# A minibinder against a DksA/TraR zinc finger protein

The binder covers a surface formed by helices and loops of a zinc finger DksA/TraR C4-type domain-containing protein from Acidimicrobiales. Every structure and outcome here is computed, and no affinity has been measured.

Target sequence: MSDAFAEKRSILEQEKALLLRRIDELTIGGEIDMDYDDDFADRAQVAGEVGENLTLANALGVQLRLVEKALVRMDEGTYGTCEVCTEPIEAERLNILPMTNHCIAHA

Starting binder, 79 residues: SENLEKVKEFMSLAYSDEELKRRLERRIERMESDEELEEALIEFLRAQRISGVELEFILRRMKNVPPEMLRAFRRYARQ

Predicted complex (target, then binder):
């Protein structure tokens, strides 16, 4: 893929994969990955543990949403421009914050 | 020291205000306490308008973050 932002796309894809893995560990693949095929006789205790991990997973989800939005903007052709003023985001800012949608004036 | 150089390296990633950068670097070089370093770093992060969410990304990609730098970042993210 010949992309002016190919390196930044790679960084964002790596970050997306990491965040998805951590969220998955908190909700499906860890000690709290509960199969409810049987009766839910102990629903209150299971719900409590699931709730604590969902709170942590939700915090990671905020970060994931920012990364995913940047990747969508790459696909749409708007990556690297400020969502507010449509001017190019400062190159140095985009280098340290490849997921940002705002120039420094609108951050 | 090695920690001071790491802080300077981080600040060089954002050239948008070279006079602020140089002022903060000189302040950091003259500091005798971790608290003064933490405050200079917080001022830098505010000047660059880096959000707590964005800072988490930076922290995951930085290697060998000095403890005083990590404390400054965590103080900043709580705001």
């Amino acid at each position: 893929m010949s992309d002016a932002f190919a390196e930044k796309r790679s960084i964002l894809e790596q970050e997306k994969a990491l965040l998805l893995r951590r969220i998955d560990e908190l909700t499906i693949g860890g000690e709290i990955d509960m199969d409810y095929d049987d009766d839910f006789a102990d629903r209150a205790q299971v719900a409590g543990e699931v709730g604590e991990n969902l709170t942590l997973a939700n915090a990671l989800g905020v970060q994931l949403r920012l990364v995913e939005k940047a990747l969508v903007r790459m696909d749409e052709g708007t990556y690297g421009t400020c969502e507010v003023c449509t001017e190019p985001i400062e190159a140095e800012r985009l280098n340290i914050l490849p997921m940002t949608n705002h120039c420094i004036a609108h951050a | 020291s090695e920690n001071l150089e790491k802080v300077k390296e981080f600040m060089s990633l954002a050239y948008s205000d070279e006079e602020l950068k140089r002022r903060l670097e000189r302040r950091i070089e003259r500091m005798e306490s971790d608290e003064e370093l933490e405050e200079a770093l917080i001022e830098f992060l505010r000047a660059q308008r880096i959000s707590g969410v964005e800072l988490e990304f930076i922290l995951r990609r930085m290697k060998n973050v000095p403890p005083e730098m990590l404390r400054a970042f965590r103080r900043y993210a709580r705001q």

On the target, the site includes helical I11, E15 and Q63, the helical stretch from A91 to I96, and loop residues L97 to T100, I104 and A107. Each binder mutant is compared with the baseline, the best design so far, and a substitution is kept only if it comes out ahead.

## Helix 1, helix 4 and the R49 loop

L13N, in helix 1, sharply reduces predicted binding. Leucine packs against target I96, whereas asparagine only grazes target N95. Losing that hydrophobic contact may contribute in this pose, even though binder F44 and Q48 now reach I96.

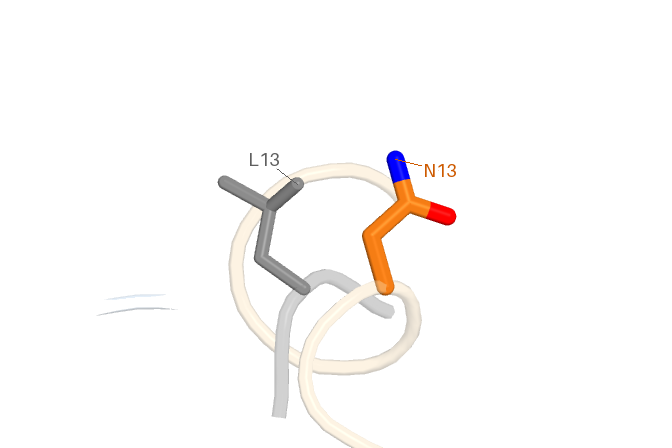
L13N with the old binder laid onto the new pose, old side chain gray and new orange; target residues, blue in close-ups, are too distant to appear. The close-ups each come from a single predicted structure, whose polar contacts are dashed; the text goes by what most predictions agree on, which may be fewer bonds.

R60Q, in helix 4, leaves predicted binding essentially unchanged. Arginine forms a salt bridge with target E15 and a hydrogen bond to target Q63. Glutamine loses the bridge but keeps the hydrogen bond and packs against target R43, which may compensate.

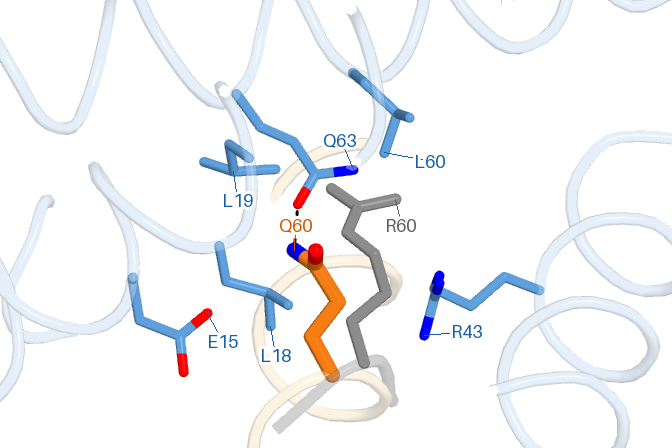
R60Q near target E15, R43 and Q63, with the old binder laid onto the new pose.

R49L, in the loop before helix 4, falls far behind in the prediction. Arginine lies against target I104 and A107 and hydrogen-bonds to the backbone of both. A leucine side chain cannot make such bonds, and the mutant has no reliable docked position.

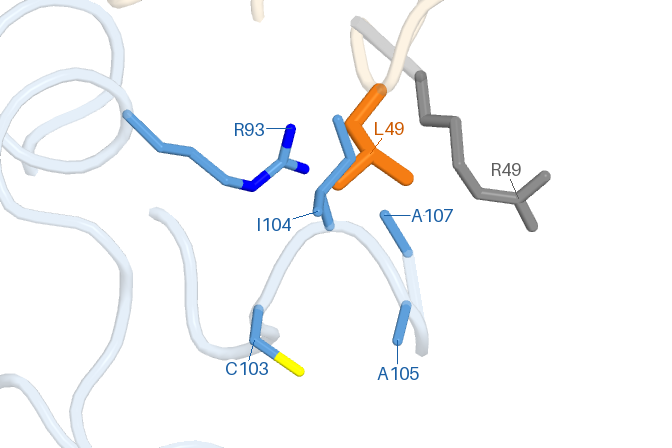
R49L laid onto the earlier pose, near target R93, I104 and A107.

## Helix 3 and the edge at target Q63

A47P, in helix 3, makes no appreciable difference to predicted binding. Alanine and proline both just brush target I104, suggesting that this position carries little of the interface.

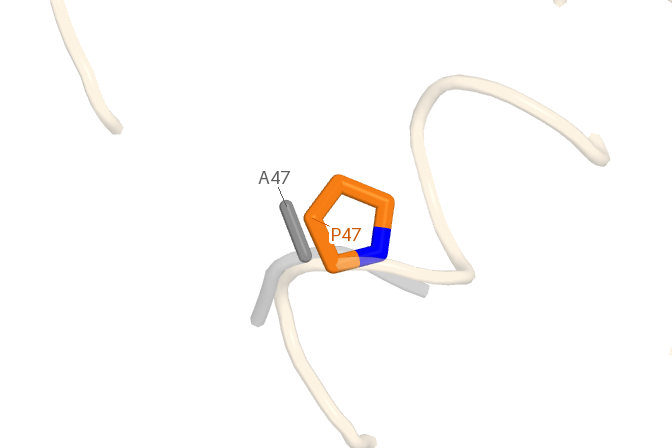
A47P, with no target residue close enough to be drawn.

With A47K, predicted binding is reduced. Lysine also only brushes target I104, so its length and charge find no partner. The contacts do not explain the decline.

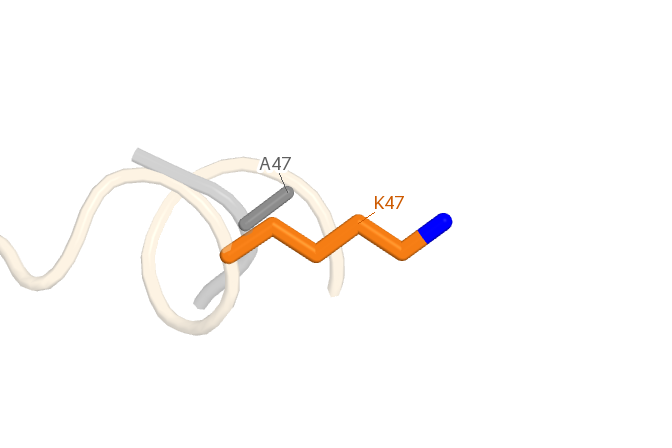
A47K with the old binder laid onto the new pose and no target residue in range.

R60Y comes out level with the baseline in the prediction. Arginine's bonds to target E15 and Q63 give way to ring packing against target F40, A44, A47, L56, L60 and Q63, plus a backbone hydrogen bond to target R43. The pose shifts and binder R49, V53 and F57 each lose a contact, so gains and losses may cancel.

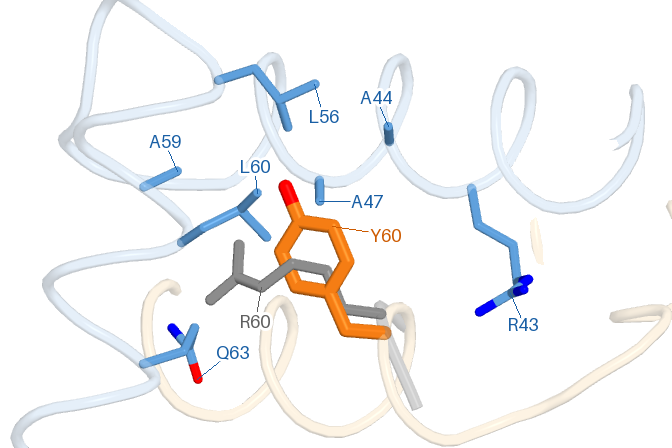
R60Y among target R43, A44, A47, L56, L60 and Q63, with the old binder laid onto the new pose.

E56M, in helix 4, reduces predicted binding. Both glutamate and methionine pack against target Q63, so removing the charge brings no new partner. The contacts offer no clear cause for the drop.

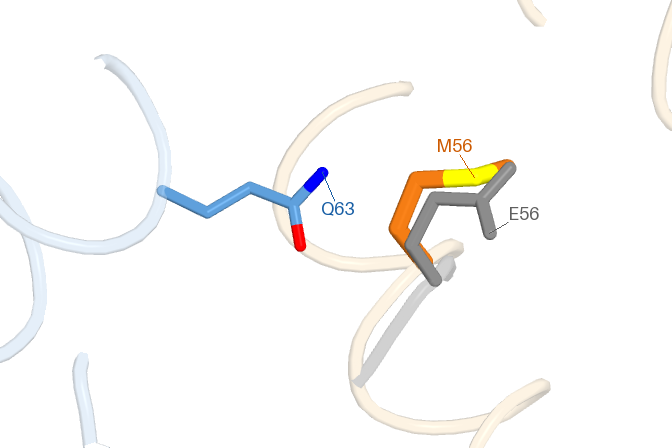
E56M beside target Q63.

## Around the target's C-terminal region

R49Q comes out behind in the prediction. Glutamine retains arginine's packing and backbone hydrogen bond at target I104 but loses both at A107. A shorter, neutral hydrogen-bond donor apparently does only part of the job.

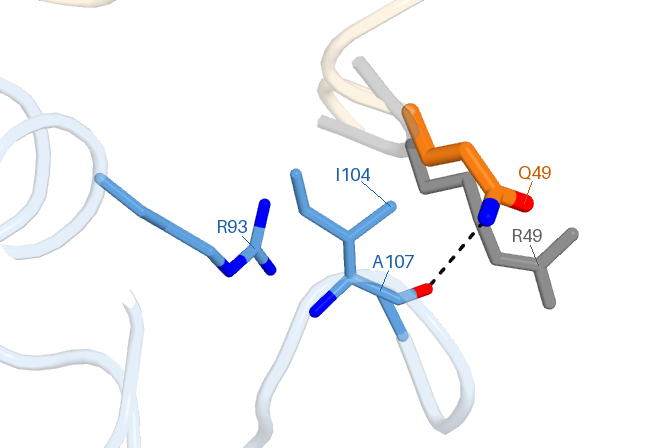
R49Q with target R93, I104 and A107.

A14E, in helix 1, greatly reduces predicted binding. Alanine lightly touches target E92 and I96, while the glutamate mutant cannot be placed with confidence. Extra bulk and a negative charge next to E92 are plausible causes.

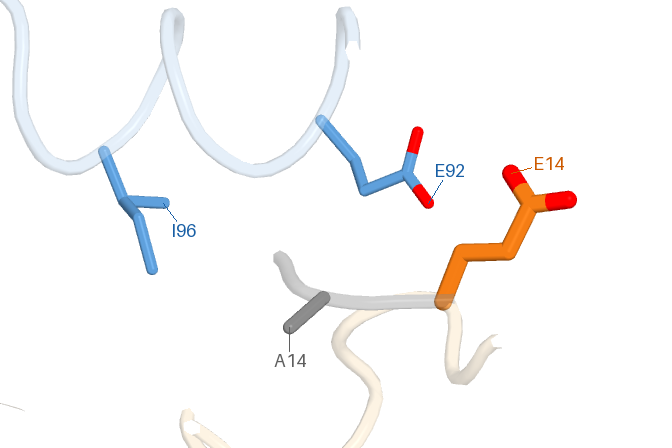
A14E laid onto the earlier pose, beside target E92 and I96.

For Q48P, at the end of helix 3, predicted binding drops steeply. Glutamine takes part in a backbone hydrogen bond with target R93, and with proline no dependable pose emerges. Proline's rigid ring may distort the main chain here and in the adjoining R49 loop.

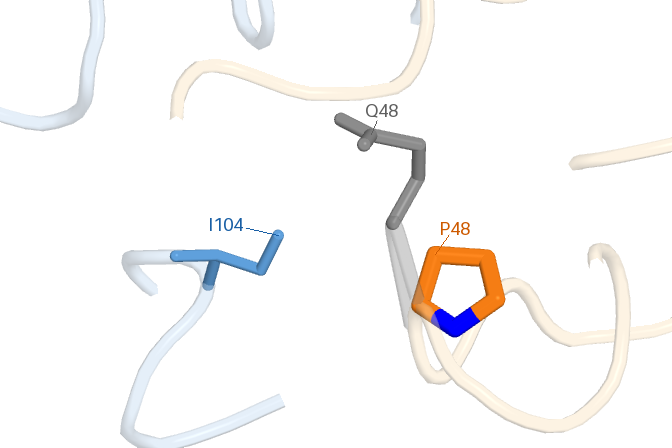
Q48P near target I104.

R49V lands far behind the baseline in the prediction. Valine still packs against target A107, but the pose shifts, and the I104 contact and both backbone hydrogen bonds disappear. Together with the leucine and glutamine mutants, this suggests that the position needs both reach and hydrogen-bond donors.

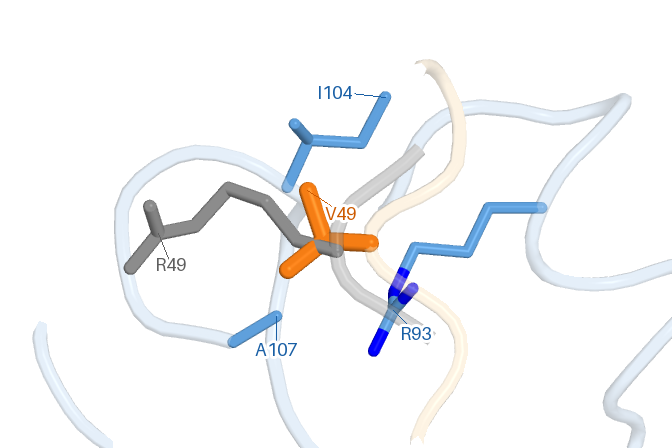
R49V with target R93, I104 and A107.

## Along helix 4

With E54Q, predicted binding declines. Glutamine packs against target L97 just as glutamate does, while binder R60 loses its hydrogen bond to target Q63. Charge may matter here: E54 forms a salt bridge with target R93 in several other mutants, though not in the baseline.

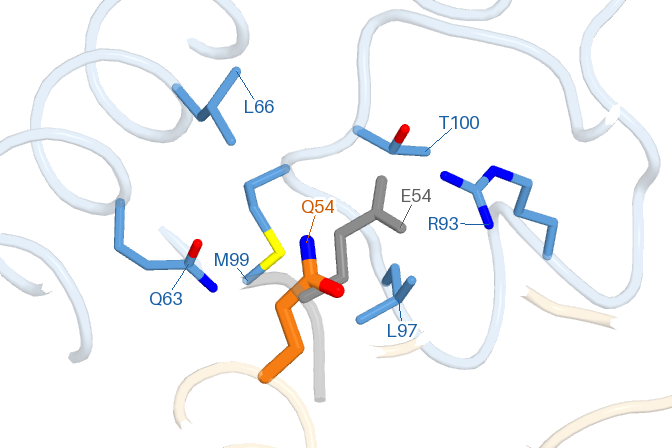
E54Q among target Q63, R93, L97 and M99.

V53E improves predicted binding and becomes the baseline. Valine packs against target Q63, which glutamate only skims. The pose shifts, binder M11 packs against target I96, and binder Y15 touches target I11 and hydrogen-bonds to the I96 backbone, although R60 loses its bond to Q63. The gain may come from this repositioning rather than from any direct glutamate contact.

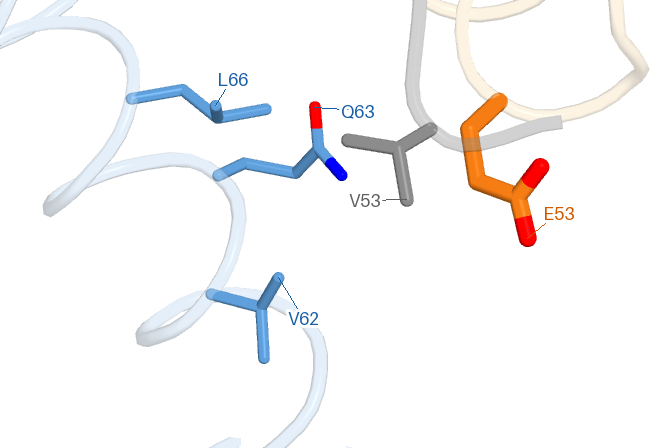
V53E near target V62, Q63 and L66.

E54M, made on this new baseline, strongly reduces predicted binding. Glutamate rests against target L97, but methionine yields no trustworthy pose despite that hydrophobic neighbour. As with glutamine, the missing negative charge near target R93 is a possible reason.

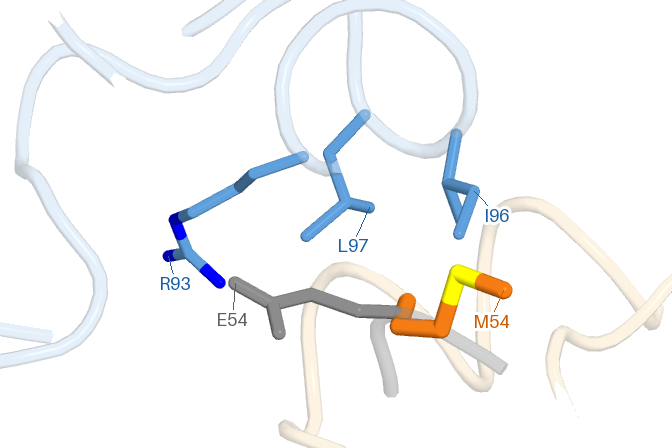
E54M with target R93, I96 and L97.

F57W trails far behind in the prediction. Phenylalanine packs among target I11, E15, P98 and M99. Tryptophan keeps all of these, reaches target Q63 and hydrogen-bonds to E15, but the pose shifts and binder R49 loses its packing on target A107. The larger ring may displace the binder, outweighing the added contacts.

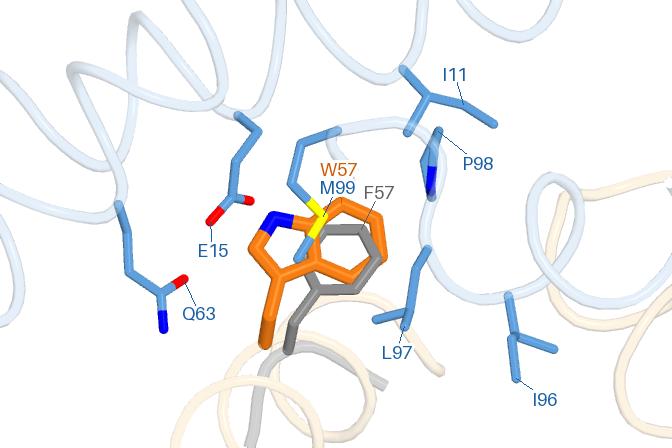
F57W among target I11, E15, Q63, P98 and M99.

R60A causes a large fall in predicted binding. In this baseline, arginine forms a salt bridge with target E15 and packs against L18, despite the like charge of nearby R22. Alanine scarcely reaches any of them, the pose shifts, and the contacts of binder M11 and Y15 vanish. Glutamine and tyrosine were tolerated on the earlier baseline, so the position may need a sizeable side chain more than a charge.

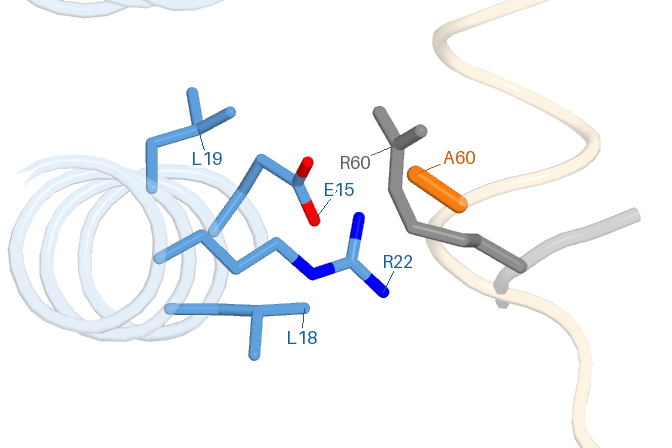
R60A facing target E15, L18, L19 and R22.

## Helix 1 beside target N95

L13S comes out ahead in the prediction and joins V53E in the baseline. Leucine no longer has a consistent target contact, and serine only grazes target N95. Binder A14 gains a backbone hydrogen bond to N95, and A14 and Y15 pack against target E92, while the earlier M11 and Y15 contacts are lost. A small residue may let this segment settle differently. L13N, by contrast, was larger and replaced a leucine that still touched I96.

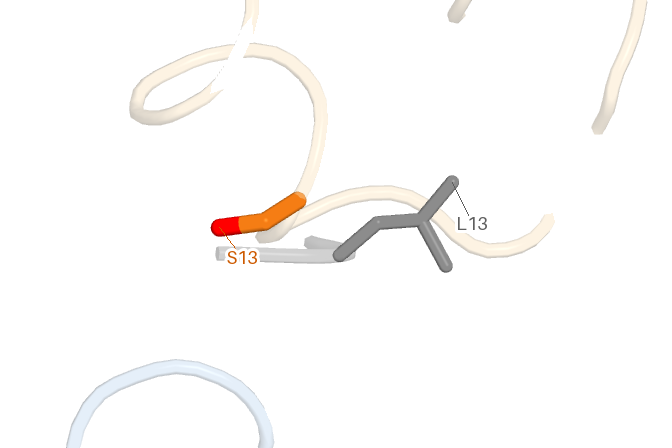
L13S, with no target residue near enough to be shown.

With A14Y, predicted binding is heavily reduced. Alanine packs against target E92 and I96 and makes the backbone hydrogen bond to N95, whereas tyrosine keeps only the I96 contact. Taken with A14E, this points to little room for a large side chain.

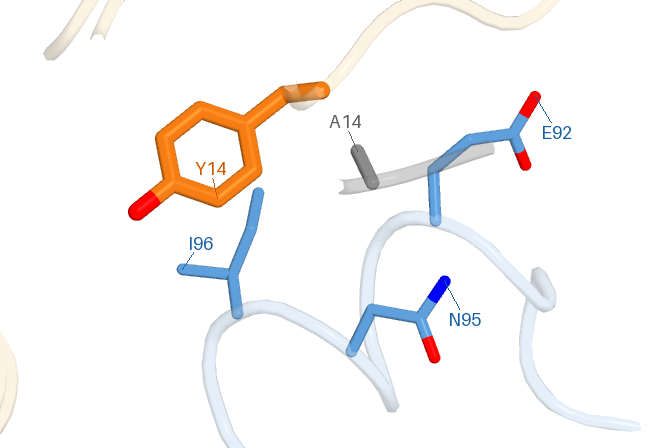
A14Y with target E92, N95 and I96.

## The whole interface

The best design is L13S/V53E. Its interface is confidently modelled, and its predicted binding is greatly improved over the start.

Final binder: SENLEKVKEFMSSAYSDEELKRRLERRIERMESDEELEEALIEFLRAQRISGEELEFILRRMKNVPPEMLRAFRRYARQ

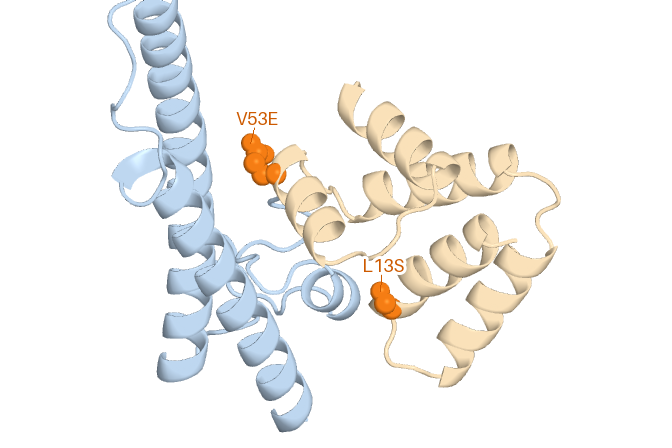
The final complex, target pale blue and binder pale orange, with the substituted side chains at positions 13 and 53 as orange spheres.

The predictions favor hydrophobic cover for the target's nonpolar patch: binder F44, I50 and I58 over target I96 and L97, and phenylalanine rather than tryptophan at binder position 57, against target I11, P98 and M99. Around that patch they favor binder R49 bonding to the target's C-terminal backbone, an acidic E54 by target R93, and a sizeable residue at 60, where arginine pairs with target E15.

At the binder's edges, they favor glutamate at 53 and, in that background, serine at 13, both apparently acting through their effect on other contacts. Alanine suits position 14, close against target E92, N95 and I96. The changes they disfavor in the binder are bulk at 14, lysine at 47, proline at 48, shorter or nonpolar residues at 49, loss of the acid at 54 or 56, and trimming 60 to alanine.